# A nanobody against short-chain enoyl-CoA hydratase

The starting design is a 119-residue nanobody that sets all three of its binding loops, CDR1 to CDR3, against a short-chain enoyl-CoA hydratase from Pseudomonadota. Every structure and outcome here is computed, not measured.

Target: MSEGLIQLDHDGSVAIVTLNRPGSLNALSRALVDELSITIKMLSENPKVRAVVLTGNGRAFSVGVDLKEMSQADDAMNQFEWHGPNSLFAVAGACTKPIISAVNGYAITGGLELALLGDFLIAADTAVFADTHARVGITPSWGMTQILPRLIGINRARQMSLTGEFVSADKALQWGLVNEVVAADTLMERALELGEHIASTDPITMGRIRRLITDGTGLPLSEAMALEAQVFDMHISQVSAADVAAGRERATTRGRQMADGNGKD

Starting nanobody: QVQLVESGGGLVQAGGTLKLSCAASGSLLHMMEPAWYRQAPGKQRELVASIDPVGKTDYADSVKGRFTISKDNAENTLYLRMNSLKPEDTAVYYCKAHEFGIIGNLYYWGQGTQVTVSS

The predicted pose of the binder on its target:
């Protein structure tokens, strides 16, 4: 039975978004990108969702934009919404939920850029990474030249982008492209565990911290520190001592209930 | 344009050995995911073995322990060493390669080489 281009599942408050064109190594057709954008926007607005795991079905995470589709009409490239407020990368950037990229296989060019939308990446030991933009003859539009060097350094980013050579999961870990490498058959278990840990935090505070890290990284340090202070000052002006005490009591009670509830009715 | 040319097929007795070659031109094999497929008469084309760009191999269950895929990046050539051949291995063997990020076709096929294993 054929399923949609995006498969959506839930494990508690963690949403699992799976790219579902395995026969094409999850090439990013216009339809797939549109469905992914709609799905991410819906998840961002869903109060029951605390984290998103993004992964691929089959041998690949994604091999990038569907170049067969782009070659079938003279105007196909120009009709694809690469940028703008409704584009995939704008929608994902505005997503209020942390995204874990669980890279299950090939993450190539636009597929690597899609993985880099995640707040962090973990990879299966079968994962392979590459940037083939130069071989294709298309300059990146989804952040490869800006995000990749910030993660792995200018030397390694230039090696990947200028040669198009493939990078193994182990080397990706060594270079800091991914946080963890795990056995392929344990990837989703680990991703869901990380998602559950995110779900255990205070959602408002977690969201503020996430945004401070993301927005601050693009600023000079003095401006980033000022941003942090401004967010703190706004938060503390809206919080009373009674609010802090109430929040502490709920966290303490939840901890006692979890400890007392093991093995009991 | 990428071209894949197979060679090394032929007639061999059961239990014998053959080594197939697939010479690639027009692109670099180490920038692709090459594989061997085969098609027996009246059957669908099936994967025999693949090797990913970082050297990890995968084999069909029916050939594990008997066949070995390898590549030589300096010669831009993919190999399939076939030991302990059985009549069931009789097929046309095809070289296939996926080239990521190329406008148009993401994969290429060779024209095939016949392997015949006599009992």
């Amino acid at each position: 039975m054929s399923e949609g281009l995006i498969q959506l599942d839930h494990d508690g408050s963690v949403a699992i978004v799976t790219l579902n064109r395995p026969g094409s190594l999850n090439a990013l057709s216009r339809a797939l990108v549109d469905e992914l954008s709609i799905t991410i926007k819906m998840l961002s607005e869903n109060p029951k969702v605390r984290a998103v795991v993004l992964t691929g079905n089959g041998r690949a995470f994604s091999v990038g934009v569907d170049l067969k589709e782009m070659s079938q009409a003279d105007d196909a490239m120009n009709q694809f919404e690469w940028h703008g407020p409704n584009s995939l990368f704008a929608v994902a950037g505005a997503c209020t939920k942390p995204i874990i990229s669980a890279v299950n296989g090939y993450a190539i060019t636009g597929g690597l850029e899609l993985a880099l939308l995640g707040d962090f990446l973990i990879a299966a030991d079968t994962a392979v990474f590459a940037d083939t933009h130069a071989r294709v003859g298309i300059t990146p539009s989804w952040g490869m030249t800006q995000i990749l060097p910030r993660l792995i350094g200018i030397n390694r980013a230039r090696q990947m982008s200028l040669t198009g050579e493939f990078v193994s999961a182990d080397k990706a870990l060594q270079w800091g492209l991914v946080n963890e490498v795990v056995a392929a058959d344990t990837l989703m278990e680990r991703a869901l565990e990380l998602g559950e840990h995110i779900a255990s935090t205070d959602p408002i505070t977690m969201g503020r911290i996430r945004r401070l890290i993301t927005d601050g990284t693009g600023l000079p340090l003095s401006e980033a520190m000022a941003l942090e202070a401004q967010v703190f000052d706004m938060h503390i002006s809206q919080v009373s001592a009674a609010d802090v005490a109430a929040g502490r009591e709920r966290a303490t009670t939840r901890g006692r209930q979890m400890a007392d509830g093991n093995g009991k009715d | 344009q990428v071209q894949l040319v197979e060679s090394g097929g032929g007639l061999v007795q059961a239990g014998g050995t053959l080594k197939l070659s697939c010479a690639a031109s027009g692109s670099l094999l180490h920038m692709m995911e090459p594989a061997w497929y085969r098609q027996a008469p009246g059957k669908q084309r099936e994967l025999v073995a693949s090797i990913d760009p970082v050297g990890k191999t995968d084999y069909a269950d029916s050939v594990k322990g008997r066949f070995t895929i390898s590549k030589d990046n300096a010669e831009n050539t993919l190999y399939l060493r076939m030991n302990s051949l059985k009549p069931e291995d009789t097929a046309v063997y095809y070289c296939k390669a996926h080239e990521f990020g190329i406008i148009g076709n993401l994969y290429y096929w060779g024209q095939g080489t016949q392997v015949t294993v006599s009992s």

Numbering runs sequentially along each chain and follows no antibody scheme. In CDR1, Met31 lies against target Arg135 and residues 164 to 166, while Glu33 forms a salt bridge with target Arg59 and a hydrogen bond to target Tyr106. From CDR2, Pro53 and Val54 rest on target Phe166 and its neighbours, and Lys56 reaches the backbone of target Asp125. CDR3 places Phe100 among target Leu25, Val63, Tyr106 and Phe166, and Ile103 against target Leu67.

Each design mutates the template, meaning the best design so far, and is compared with it. Mutations always refer to the nanobody.

## CDR3 and CDR1

Gly104Asn adds a polar side chain at a CDR3 position with no steady target contact. Scoring suggests poorer binding, and the model cannot place the complex reliably. Glycine may allow a backbone shape that asparagine strains, but no contact explains the result.

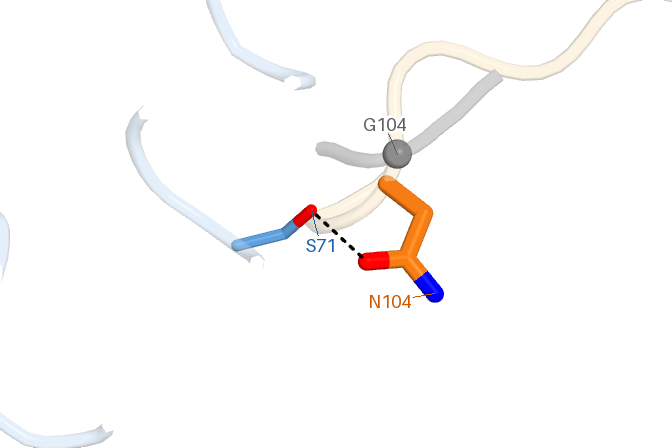
Gly104Asn near target Ser71, with the old side chain in gray, the new one in orange and target residues in blue. Dashes in these pictures mark polar contacts in a single prediction; only those that persist from model to model count as bonds in the text.

Asn105Trp replaces a CDR3 residue that only grazes target Lys68. The change decreases predicted affinity and leaves the pose uncertain. The large, rigid indole may be hard to accommodate here.

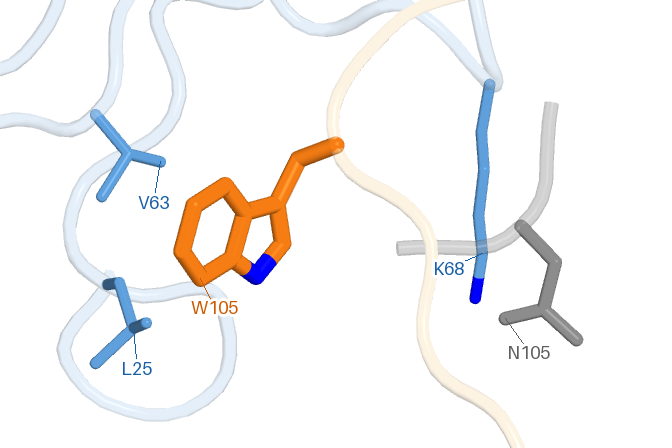
Asn105Trp, laid onto the earlier design's pose, with target Leu25, Val63 and Lys68.

Asn105Val/Tyr107Gly changes the same asparagine and removes a CDR3 tyrosine that has no steady hold on the target. Scoring places the pair below the template in predicted binding, again without a dependable pose. Valine's branching or the loss of the ring could disturb the loop, and the two cannot be separated. The starting design remains the template.

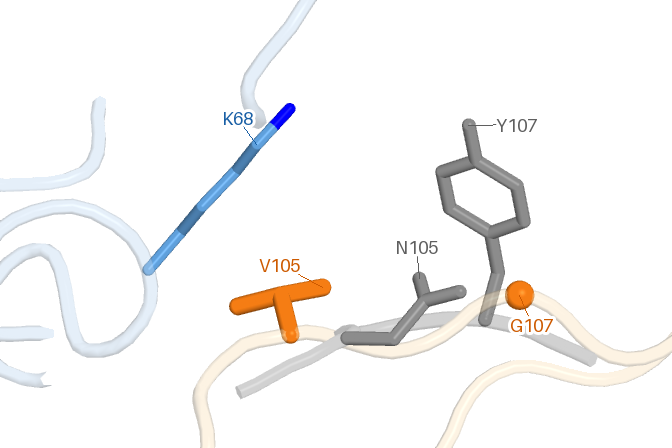
Asn105Val/Tyr107Gly with target Lys68.

His30Ser/Ile103Gly shrinks a CDR1 histidine that brushes target Phe166 and the CDR3 isoleucine resting on target Leu67. This design wins on predicted affinity and becomes the template. Ser30 still brushes Phe166, while Gly103 makes light contact with target Ala27, Val65, Asp66 and Leu67. Losing a side chain may let CDR3 settle differently along the surface, although neither mutation can be credited alone.

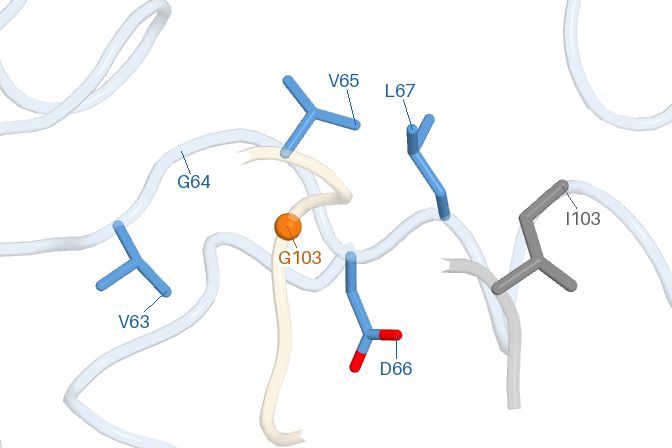
Ile103Gly with target residues Val63 to Leu67, the old binder laid onto the new pose.

## CDR2 around target Asp125 and Val128

Lys56Asn shortens a CDR2 residue that, in the current template, forms a salt bridge with target Asp125. Predicted binding improves, and the mutation is carried forward. Asn56 sits against target Thr126 and hydrogen-bonds to its backbone, while nanobody Ser27 loses a hydrogen bond to target Arg135. Exposed salt bridges often contribute little because water competes for both charges, so a short amide with less flexibility to lose may be the better partner.

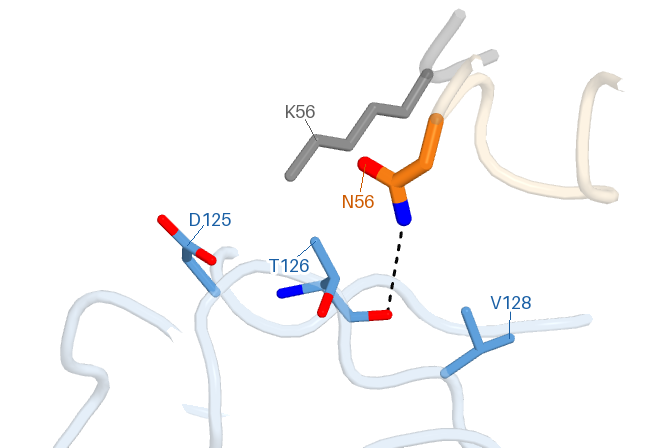
Lys56Asn with target Asp125, Thr126 and Val128.

Val54Asn puts an amide in place of the CDR2 valine nestled against target Val128, Phe166, Val167 and Ser168. Scoring suggests much poorer binding, and no trustworthy pose emerges. Asparagine is close to valine in size, so polarity is the likely problem: burying an amide is costly unless it finds hydrogen-bond partners.

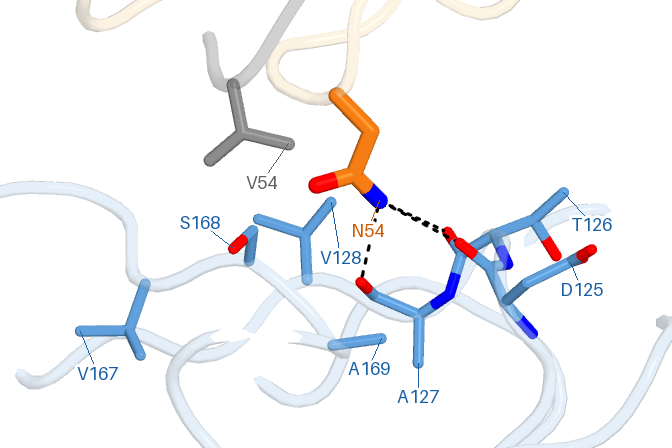
Val54Asn with target residues Asp125 to Val128 and Val167 to Ala169.

Val54Trp offers the same patch a large aromatic side chain. The change sharply decreases expected affinity, and the model fails to settle on a pose. Tryptophan is largely nonpolar, which suggests that the site selects for size and shape as well. Val54 stays.

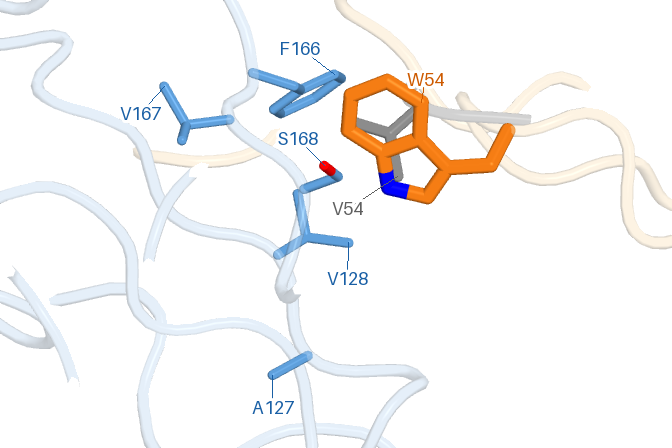
Val54Trp with target Ala127, Val128, Phe166, Val167 and Ser168.

## CDR3 beside target Leu25 and Leu67

His98Trp enlarges the CDR3 ring that leans on target Leu25. Scoring places it about level with the template in predicted binding, and it is not adopted. Trp98 leans on the same leucine and finds no new partner, so its extra surface probably goes unused.

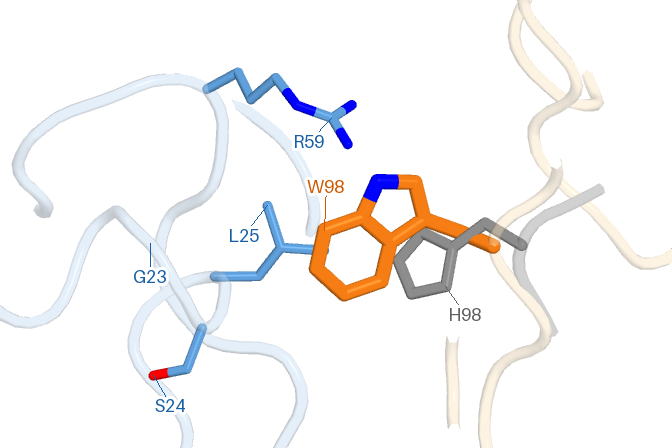
His98Trp with target Gly23, Ser24, Leu25 and Arg59.

Gly104Ser alters a glycine that now skims target Leu67 and Lys68. The design roughly ties on predicted affinity, so glycine stays. Ser104 makes no lasting target contact. A small side chain seems tolerable but unproductive here, though the comparison with asparagine is loose because the template has changed.

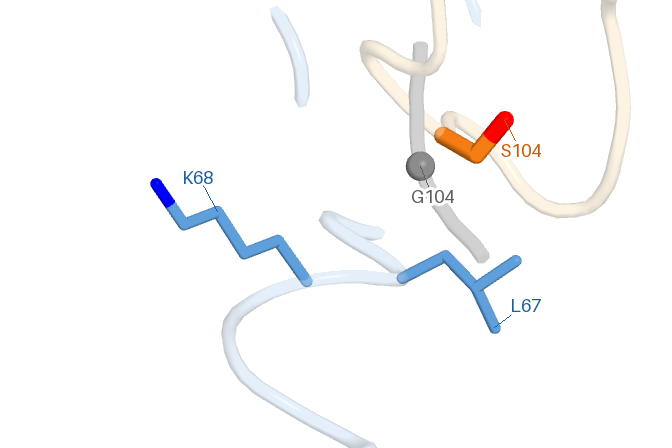
Gly104Ser with target Leu67 and Lys68.

## CDR2 against target Phe166

Val54His brings an imidazole to the valine's place between target Val128 and Phe166. Predicted binding deteriorates greatly, with no reliable pose. Histidine is both bulkier and more polar than valine, combining the suspected drawbacks of tryptophan and asparagine. All three results are consistent with a snug, nonpolar site.

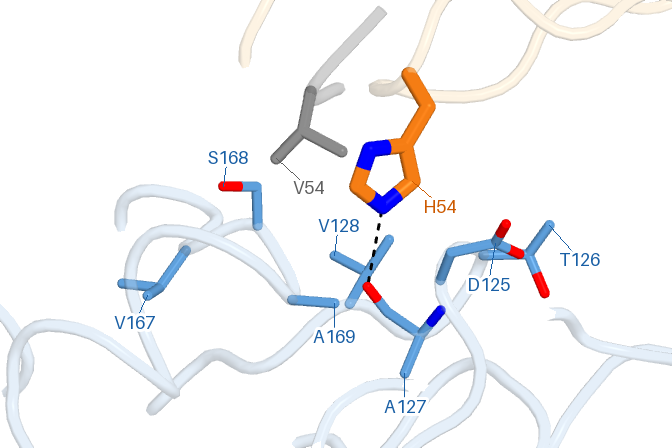
Val54His with target residues Asp125 to Val128 and Val167 to Ala169.

Pro53Thr/Gly103Leu replaces the CDR2 proline lying against target Tyr106 and Phe166, along with the CDR3 glycine that lightly touches target Leu67 and Lys68. Scoring suggests far poorer binding, and the pose is uncertain. Threonine gives up proline's ring, and leucine returns bulk to position 103. Either could be responsible.

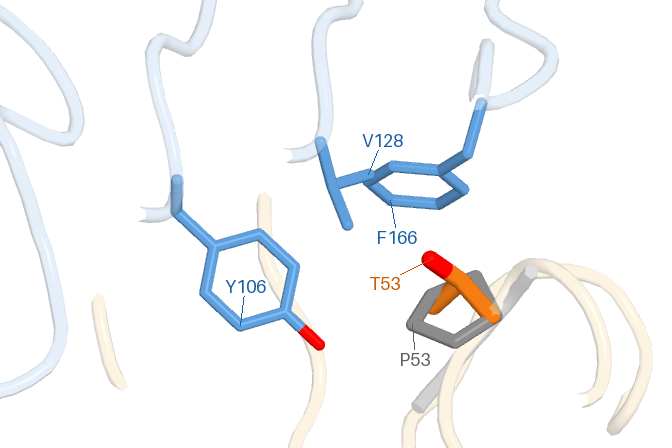
Pro53Thr with target Tyr106, Val128 and Phe166.

Pro53Ala changes only the proline, leaving a methyl group to face those two aromatic rings. This change greatly decreases predicted affinity and also yields no dependable pose. Losing proline is thus enough for a large drop, without any change at position 103. Its ring probably both fits against the aromatic residues and holds CDR2 in shape, which neither alanine nor threonine would do as well. The template keeps Pro53.

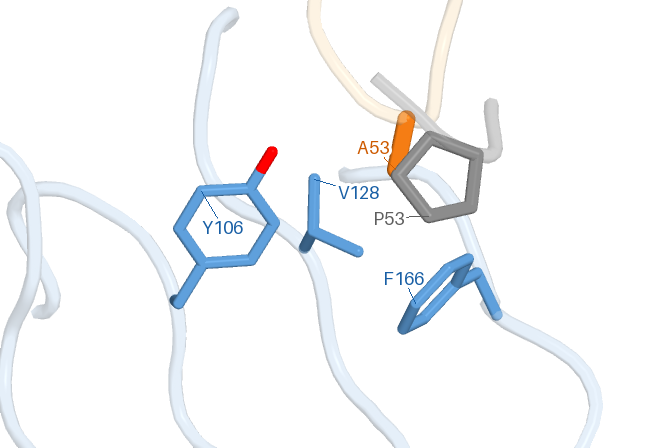
Pro53Ala with target Tyr106, Val128 and Phe166.

## CDR3 between target Tyr106 and Lys68

Phe100Val trims the CDR3 ring that contacts target Val63, Tyr106 and Phe166 in this template. Scoring places it above the template in predicted binding, and it takes over that role. Val100 keeps Tyr106 and Phe166 and trades Val63 for target Leu25. Next to it, the backbone of nanobody Gly101 gains a hydrogen bond to target Thr132, and nanobody Ile102 comes to rest on target Val136. The smaller side chain probably lets the loop seat more closely, so the benefit may come through its neighbours.

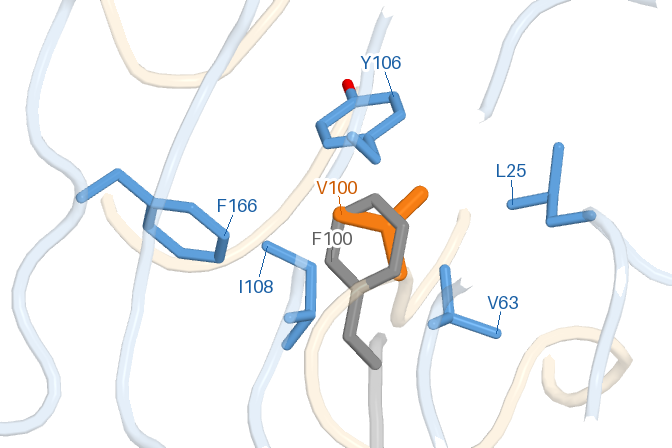
Phe100Val with target Leu25, Val63, Tyr106, Ile108 and Phe166.

Asn105Leu makes a nonpolar residue of the asparagine, which now grazes target Gly23 and Ser24. The design about ties on predicted affinity and is not kept. Leu105 lies against target Leu67 and Lys68, but these contacts bring no clear gain. Leucine may fit more easily than the bulkier tryptophan or the beta-branched valine, although both were tried on the starting design, and valine only with a second mutation.

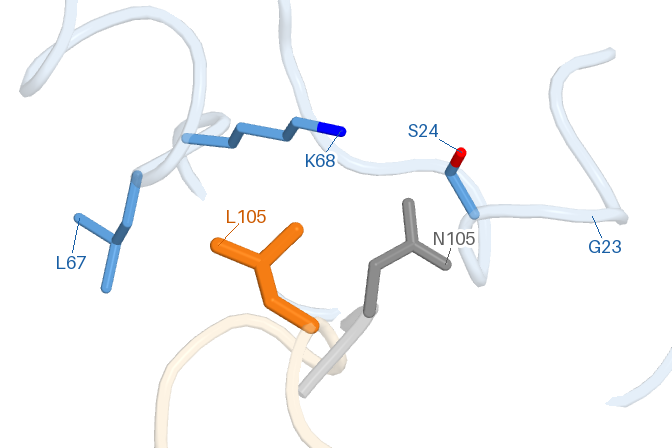
Asn105Leu with target Gly23, Ser24, Leu67 and Lys68.

## The whole interface

The best design overall carries His30Ser/Lys56Asn/Phe100Val/Ile103Gly. It is predicted to bind far better than the starting design, and its modelled interface is moderately confident.

Final nanobody: QVQLVESGGGLVQAGGTLKLSCAASGSLLSMMEPAWYRQAPGKQRELVASIDPVGNTDYADSVKGRFTISKDNAENTLYLRMNSLKPEDTAVYYCKAHEVGIGGNLYYWGQGTQVTVSS

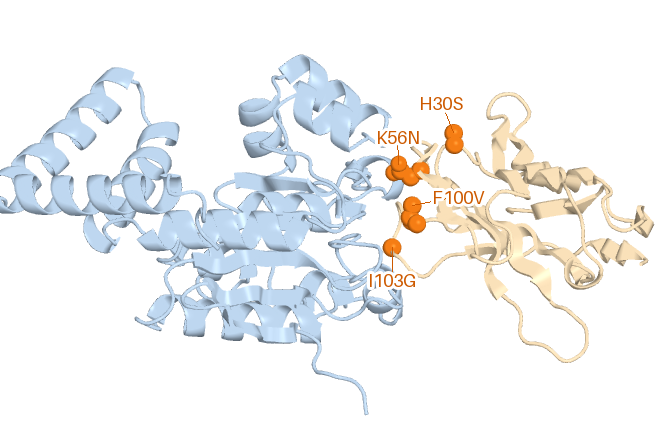
The final complex, with the target in pale blue, the nanobody in pale orange and side chains that differ from the start as orange spheres.

The predictions favor compact, nonpolar side chains on the patch formed by target Tyr106, Val128 and Phe166: proline at nanobody position 53 and valine at 54 and 100. With Val100, the Gly101 backbone can bond to target Thr132 and Ile102 can reach target Val136.

Around this centre, they favor a short amide at position 56, bonded to the backbone of target Thr126. Nanobody Glu33 pairs with target Arg59 and Tyr106, while Glu99 forms a salt bridge with target Arg135, which Met31 also touches. These three were never mutated, so their importance is untested. Small residues at 30 and 103 are favored as a pair, and either histidine or tryptophan at 98 can cover target Leu25.

The predictions argue most strongly against replacing Pro53 or putting a polar or bulky residue at 54. Asparagine at 104 and tryptophan at 105 are also disfavored, and none of the side chains enlarged in CDR3 brings a predicted gain.